Researcher: The target is RayT, a REP element-mobilizing transposase from Bacillaceae, though this sequence may be just one domain of it.

Target: MGRKRREWIPHAYHHIYARGNNRQNIFCDSIDMMEVFRLLTMIHNESSISICAYCIMTNHYHLLLKSEETSISKVMGIFNKRYTDYFNQKYHHVGHVFQQRFNSSPILSPQDLLQVSKYIHRNPISTKKPMVDRMEDYPYCSYQFYKKDRTPLYPFMNMLELPTSFILQSEKTIQHYCKYVEEVPESIQY

The starting design is a minibinder of 86 residues: MSIREKFEALAELFGKISRRESAENFFAIFMRFLWFVGALPLFDEEEVRRRVRELYRRNAGASEEEWERAVKALIGEFLEKVERSQ

Co-folded model of the target and the binder:
Amino acid sequence: MGRKRREWIPHAYHHIYARGNNRQNIFCDSIDMMEVFRLLTMIHNESSISICAYCIMTNHYHLLLKSEETSISKVMGIFNKRYTDYFNQKYHHVGHVFQQRFNSSPILSPQDLLQVSKYIHRNPISTKKPMVDRMEDYPYCSYQFYKKDRTPLYPFMNMLELPTSFILQSEKTIQHYCKYVEEVPESIQY
Amino acid sequence: MSIREKFEALAELFGKISRRESAENFFAIFMRFLWFVGALPLFDEEEVRRRVRELYRRNAGASEEEWERAVKALIGEFLEKVERSQ
């Protein structure tokens, strides 16, 4: 009876997510949030990762991440280990910070990539108590760079992949991607 | 959308936002685009990579409008290659 190991497909984006134990807050202030981006930048400099969407909430994170040279398990293992060490030192915490290491699913079609990116980018307004009124105002989400025509400061960001996926589905512009993200999903709309 | 319309939309997109991307990201995304539209067999990977690197080198410091023109010209040349193979 075979069991499937966590897949790594080097040319594909993967939806990666993890949360804190018992849904506790693990990204508690702006310094914690900036540590996330520092670690991702460090990993990019060593492993050339590419991220086309992210959202860092107070108790969980989501990434769309591609790694062509280093396995997802190694990349995220380094990230989770170093963030755990940082968190434990800063907050005098002992033990695991994350409920599990991380979840990872390869994304194999442009449509699935767009659907997952929409989910990620809508996260700040989809909680029971929204973090912000407008998605683009949440500073720890990549949507601001798509909506506000801003160049991200982070070298790991790839701003071409999502709009190109829209063109492949007969959509034409980055404005159409933003309109797609802002549409209420049918499964959530009441 | 026709393949021509997809190339024109890609040229518009890349012209507006690729200046601040790396040549490597431009190249990787363009090759994936070629694969999805069925045009990949018409292109030599290393030649496309060279052309993209040359685009970035020759247009370093270009204005936004100059960049857009250069990108549209390059992607237009690739489109012409596809159309000639019809």

Where on the target does it sit?

Modeller: Mainly along a helical stretch carrying the target's L160, E161, P163, T164, I167 and L168, a largely nonpolar surface that the binder covers with its first two helices and the loop between them. All structures and binding outcomes here are computed by a model, not measured. Each trial makes one swap in the template, meaning the best design so far.

Researcher: What does I29->A do, in the binder's second helix?

Modeller: It makes the design far more likely to bind, by the model, and becomes the template. Isoleucine lies against the target's L160, E161 and T164, while alanine reaches only L160. Elsewhere, binder K6 loses a hydrogen bond, but binder R20 gains a salt bridge to target D149, and binder N25 gains hydrogen bonds to target M157 and N158. The smaller side chain probably lets its neighbours settle closer.

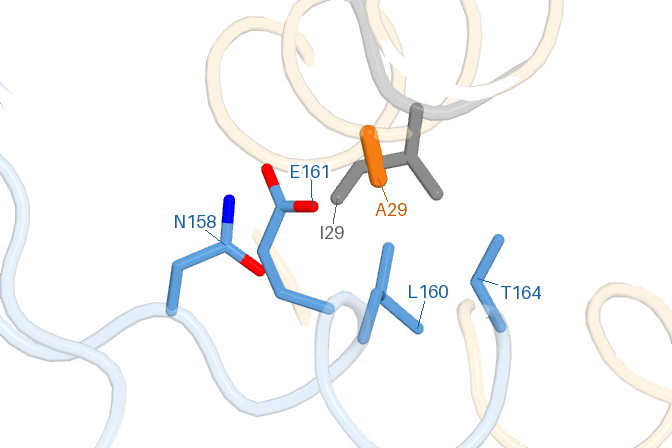
Binder swap I29->A, with the old side chain in gray, the new one in orange, and target N158, L160, E161 and T164 in blue. In every panel, a dashed line is a polar contact in that particular model; only those that persist from model to model count as bonds in the text.

Researcher: And S18->M, in the loop between those binder helices?

Modeller: The model finds this variant far less likely to bind, so the template stands. Serine rests against target L160. With methionine there is no reliable placement of the binder, so contacts cannot explain the result, although a long side chain may not fit this turn.

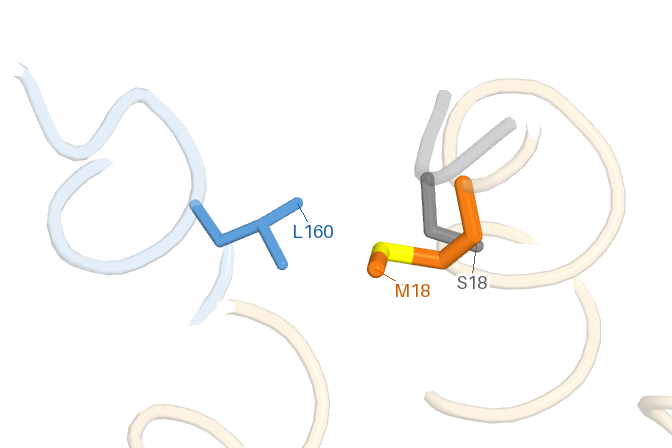
Binder swap S18->M beside target L160.

Researcher: How about R32->F, in the second helix?

Modeller: Binding is predicted to be far less likely, and arginine stays. It lies against target Y13 and forms a salt bridge with target E161. Phenylalanine cannot pair with that negative charge, which is a plausible cause, but the variant's placement is too uncertain to tell what the ring touches.

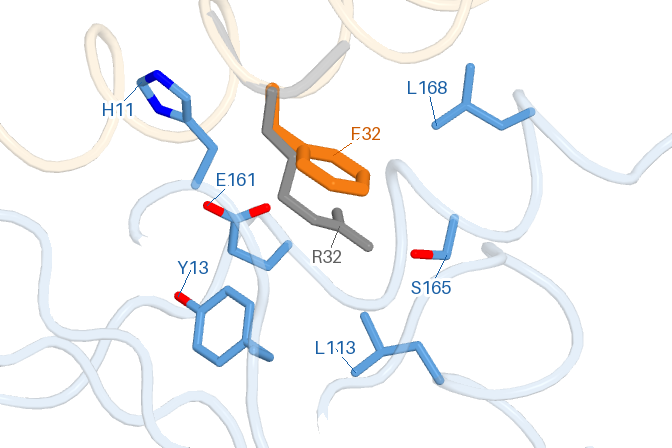
Binder swap R32->F, overlaid on the template's pose, with target residues including Y13, E161 and S165.

Researcher: What comes of E21->W, back in the binder's loop?

Modeller: It is less likely to bind, by the model, and is not kept. Glutamate touches target M159 and L160 and hydrogen bonds to the M159 backbone. Tryptophan keeps both neighbours and also reaches target T151 and P152, but loses the bond. The added surface apparently does not repay that loss.

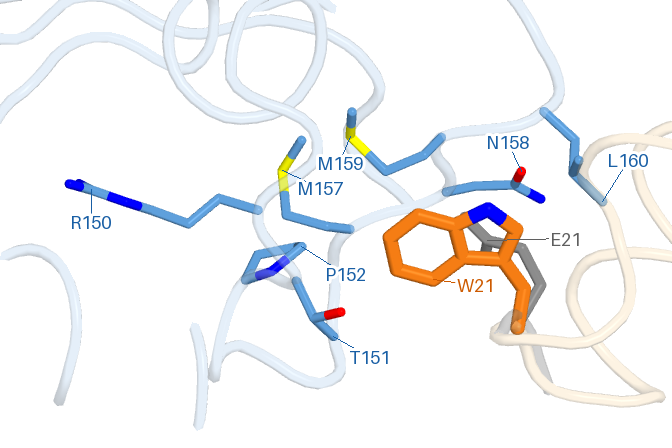
Binder swap E21->W among target residues including T151, P152, M159 and L160.

Researcher: What about F14->L, in the binder's first helix?

Modeller: The model rates it about as likely to bind as the template, which keeps phenylalanine. Both side chains lean on target L160, suggesting that this nonpolar contact does not need an aromatic ring.

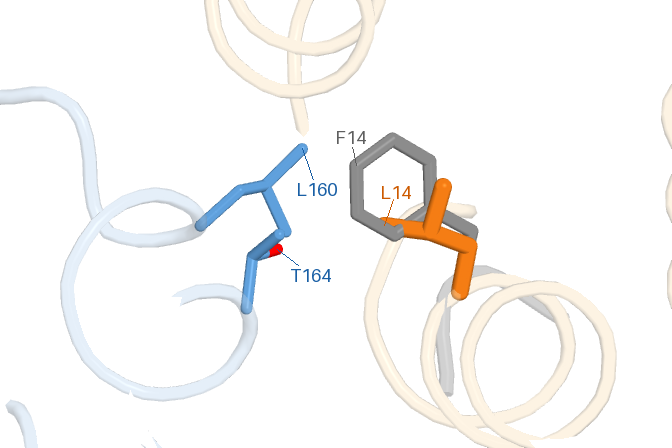
Binder swap F14->L with target L160 and T164.

Researcher: And F14->T at the same position?

Modeller: That one is less likely to bind in the prediction, so it is set aside. Threonine loses target L160 and only grazes target T164, though binder F26 now meets L160. Taken with the leucine result, this suggests the position needs a nonpolar side chain long enough to reach L160 itself.

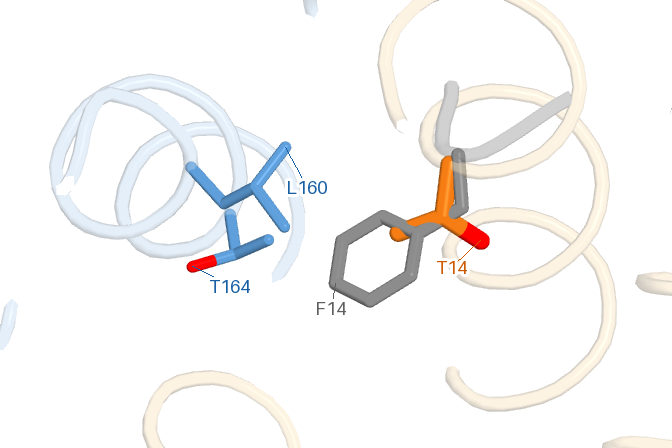
Binder swap F14->T with target L160 and T164.

Researcher: How does A9->T fare, earlier in that helix?

Modeller: The predicted likelihood of binding is essentially unchanged, and alanine stays. Either residue touches target I167, and no other contacts shift. There seems to be room for a slightly larger side chain, but no reward for it.

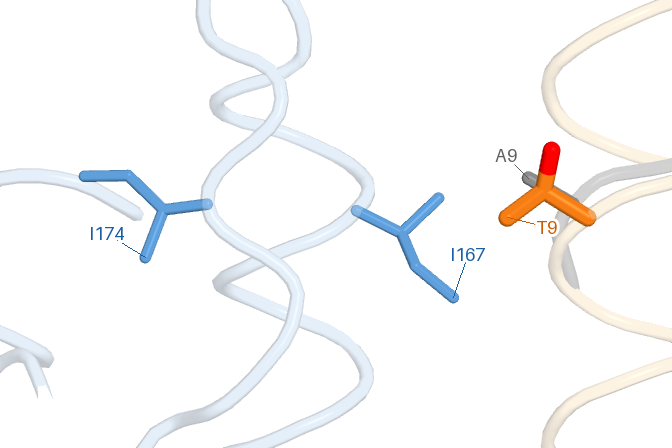
Binder swap A9->T with target I167 and I174.

Researcher: What happens with N25->T, in the second helix?

Modeller: By the model, the design becomes far less likely to bind, so the swap is dropped. The asparagine side chain hydrogen bonds to the backbone of target M157, while its own backbone bonds to target N158. Threonine touches target N158 and L160 but makes neither bond. Its shorter, branched side chain probably cannot reproduce the amide's geometry.

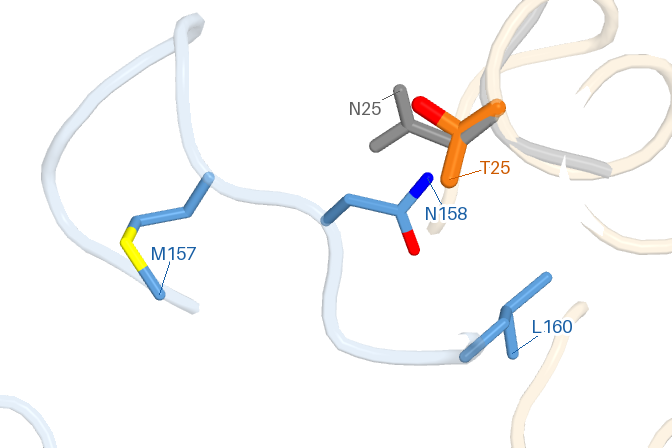
Binder swap N25->T with target M157, N158 and L160.

Researcher: And L13->F, in the first helix?

Modeller: Less likely to bind, according to the model, so leucine remains. Both residues sit against target P163 and I167, but with phenylalanine, binder A9 loses its contact with I167. The bulkier ring may hold that part of the helix away from the target.

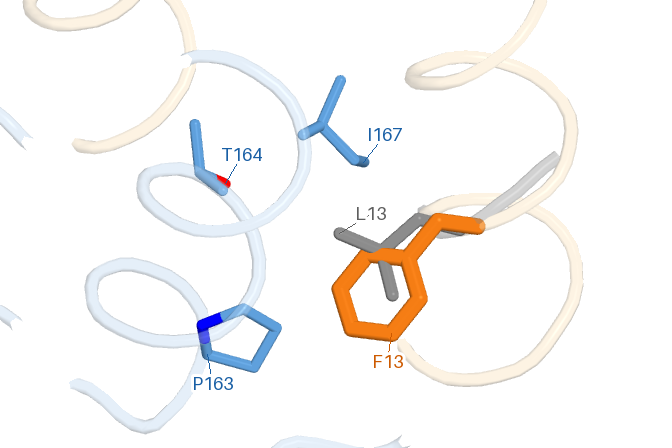
Binder swap L13->F with target P163, T164 and I167.

Researcher: What does L10->N do, one helical turn back?

Modeller: It leaves the design far less likely to bind, by the model, and is not carried forward. Leucine fits against target T164, which asparagine hardly reaches. Binder A9 also loses target I167, and binder F36 loses target L108. A polar amide here probably gives up favorable contact with water without finding a partner in return.

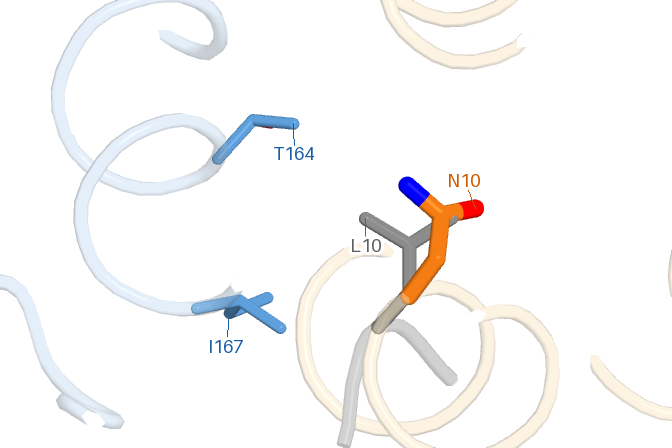
Binder swap L10->N with target T164 and I167.

Researcher: How about A28->S, in the second helix?

Modeller: The model judges it more likely to bind, and it joins I29->A in the template. Alanine only brushes target K66, N158 and E161. Serine hydrogen bonds to K66 through both its side chain and its backbone, and binder L40 gains contact with target H11. A small hydroxyl seems well suited to engaging the lysine without crowding it.

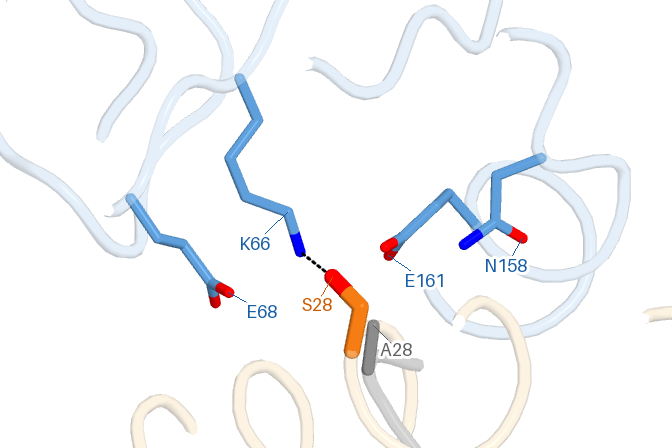
Binder swap A28->S with target K66, E68, N158 and E161.

Researcher: What follows from I17->R, at the end of the first helix?

Modeller: This variant is more likely to bind, by the model, and becomes the template. Isoleucine lies against target L160 and P163. Arginine gives those up for a salt bridge with target D149, while binder K6 gains contact with target I167 and binder M1 shifts from target E171 to S170. Reaching the acidic residue appears to be worth more than the nonpolar contact it replaces.

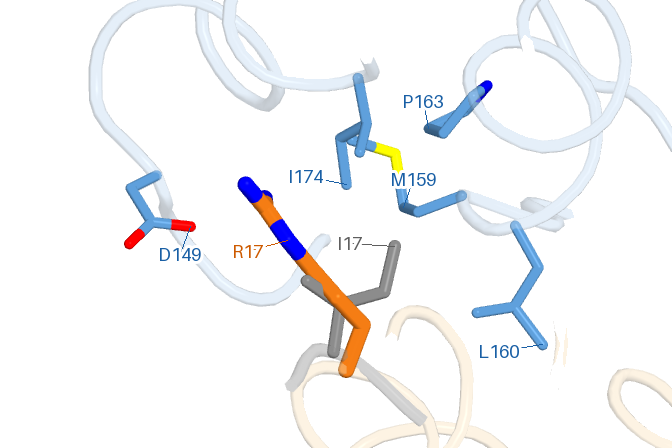
Binder swap I17->R with target residues including D149, L160 and P163.

Researcher: And N25->Y, in the second helix?

Modeller: Binding is far less likely in the model's view, so asparagine is retained. Tyrosine keeps the bond from its backbone to target N158, spreads onto target S50, F156 and M157, and hydrogen bonds to the backbones of target P155 and F156. Yet the bond to the M157 backbone goes, as it does with threonine, and binder K6, A29 and L40 lose contacts. Both swaps suggest that asparagine's particular fit matters more than added surface.

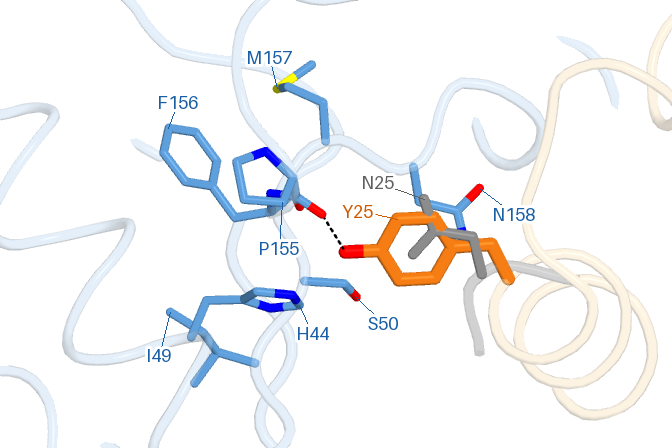
Binder swap N25->Y with target residues including S50, P155, F156, M157 and N158.

Researcher: What about A29->N, a turn further along?

Modeller: It is far less likely to bind, by the model, and alanine stays. In this template alanine touches target L160 and E161. Asparagine keeps L160 and adds a hydrogen bond to target N158, but the backbones of binder N25 and S28 lose their bonds to target N158 and K66, respectively. Since isoleucine also does much worse than alanine, the likely problem is size, whether the side chain is polar or not.

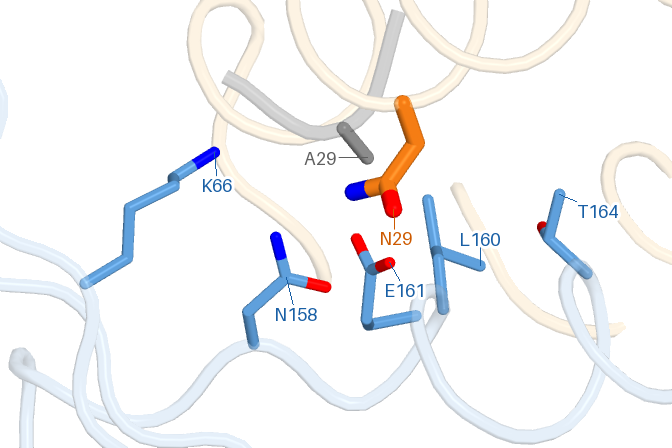
Binder swap A29->N with target K66, N158, L160, E161 and T164.

Researcher: How does F33->H fare, in the same helix?

Modeller: The model makes it far less likely to bind, and the template is unchanged. Phenylalanine covers target T164 and L168, whereas histidine only skims L168. Binder K6 and A9 also lose target I167, with K6 moving onto L168. The smaller, more polar ring probably fills this nonpolar patch poorly.

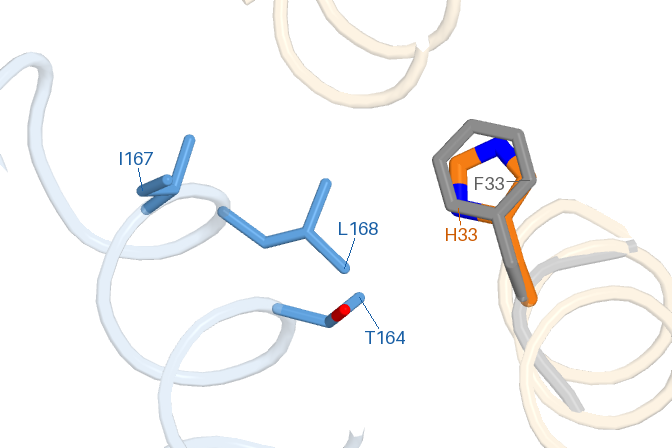
Binder swap F33->H with target T164, I167 and L168.

Researcher: Which design comes out best overall?

Modeller: The one carrying I17->R/A28->S/I29->A. By the model, it is far more likely to bind than the starting design, and its interface is predicted with confidence.

Its sequence is: MSIREKFEALAELFGKRSRRESAENFFSAFMRFLWFVGALPLFDEEEVRRRVRELYRRNAGASEEEWERAVKALIGEFLEKVERSQ

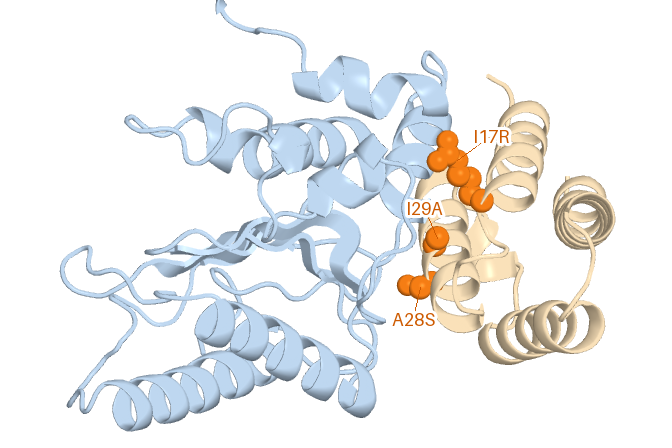
The whole final complex, with the target in pale blue, the binder in pale orange, and the side chains changed by I17->R/A28->S/I29->A as orange spheres.

Researcher: So what does this target want from a binder?

Modeller: The predictions favor nonpolar cover over the target's L160, P163, T164, I167 and L168. On the binder, that means leucine at 10 and 13, phenylalanine or leucine at 14, and phenylalanine at 33, with alanine or threonine tolerated at 9. Binder W35 and F36 extend the interface toward target H11 and P110, though no trial tests them.

Around that patch, they favor specific polar partners: binder R17 and R20 for target D149, binder R32 for target E161, and binder S28 for target K66. Binder E21 and N25 hydrogen bond to the target's backbone at M159 and M157. Binder position 29 does best as alanine, apparently leaving room for the neighbouring bonds.

They argue against polar replacements at binder positions 10, 14 and 33, extra bulk at 13, 18 and 29, and trading the polar bonds at 21, 25 and 32 for aromatic rings, even where a ring touches more of the target.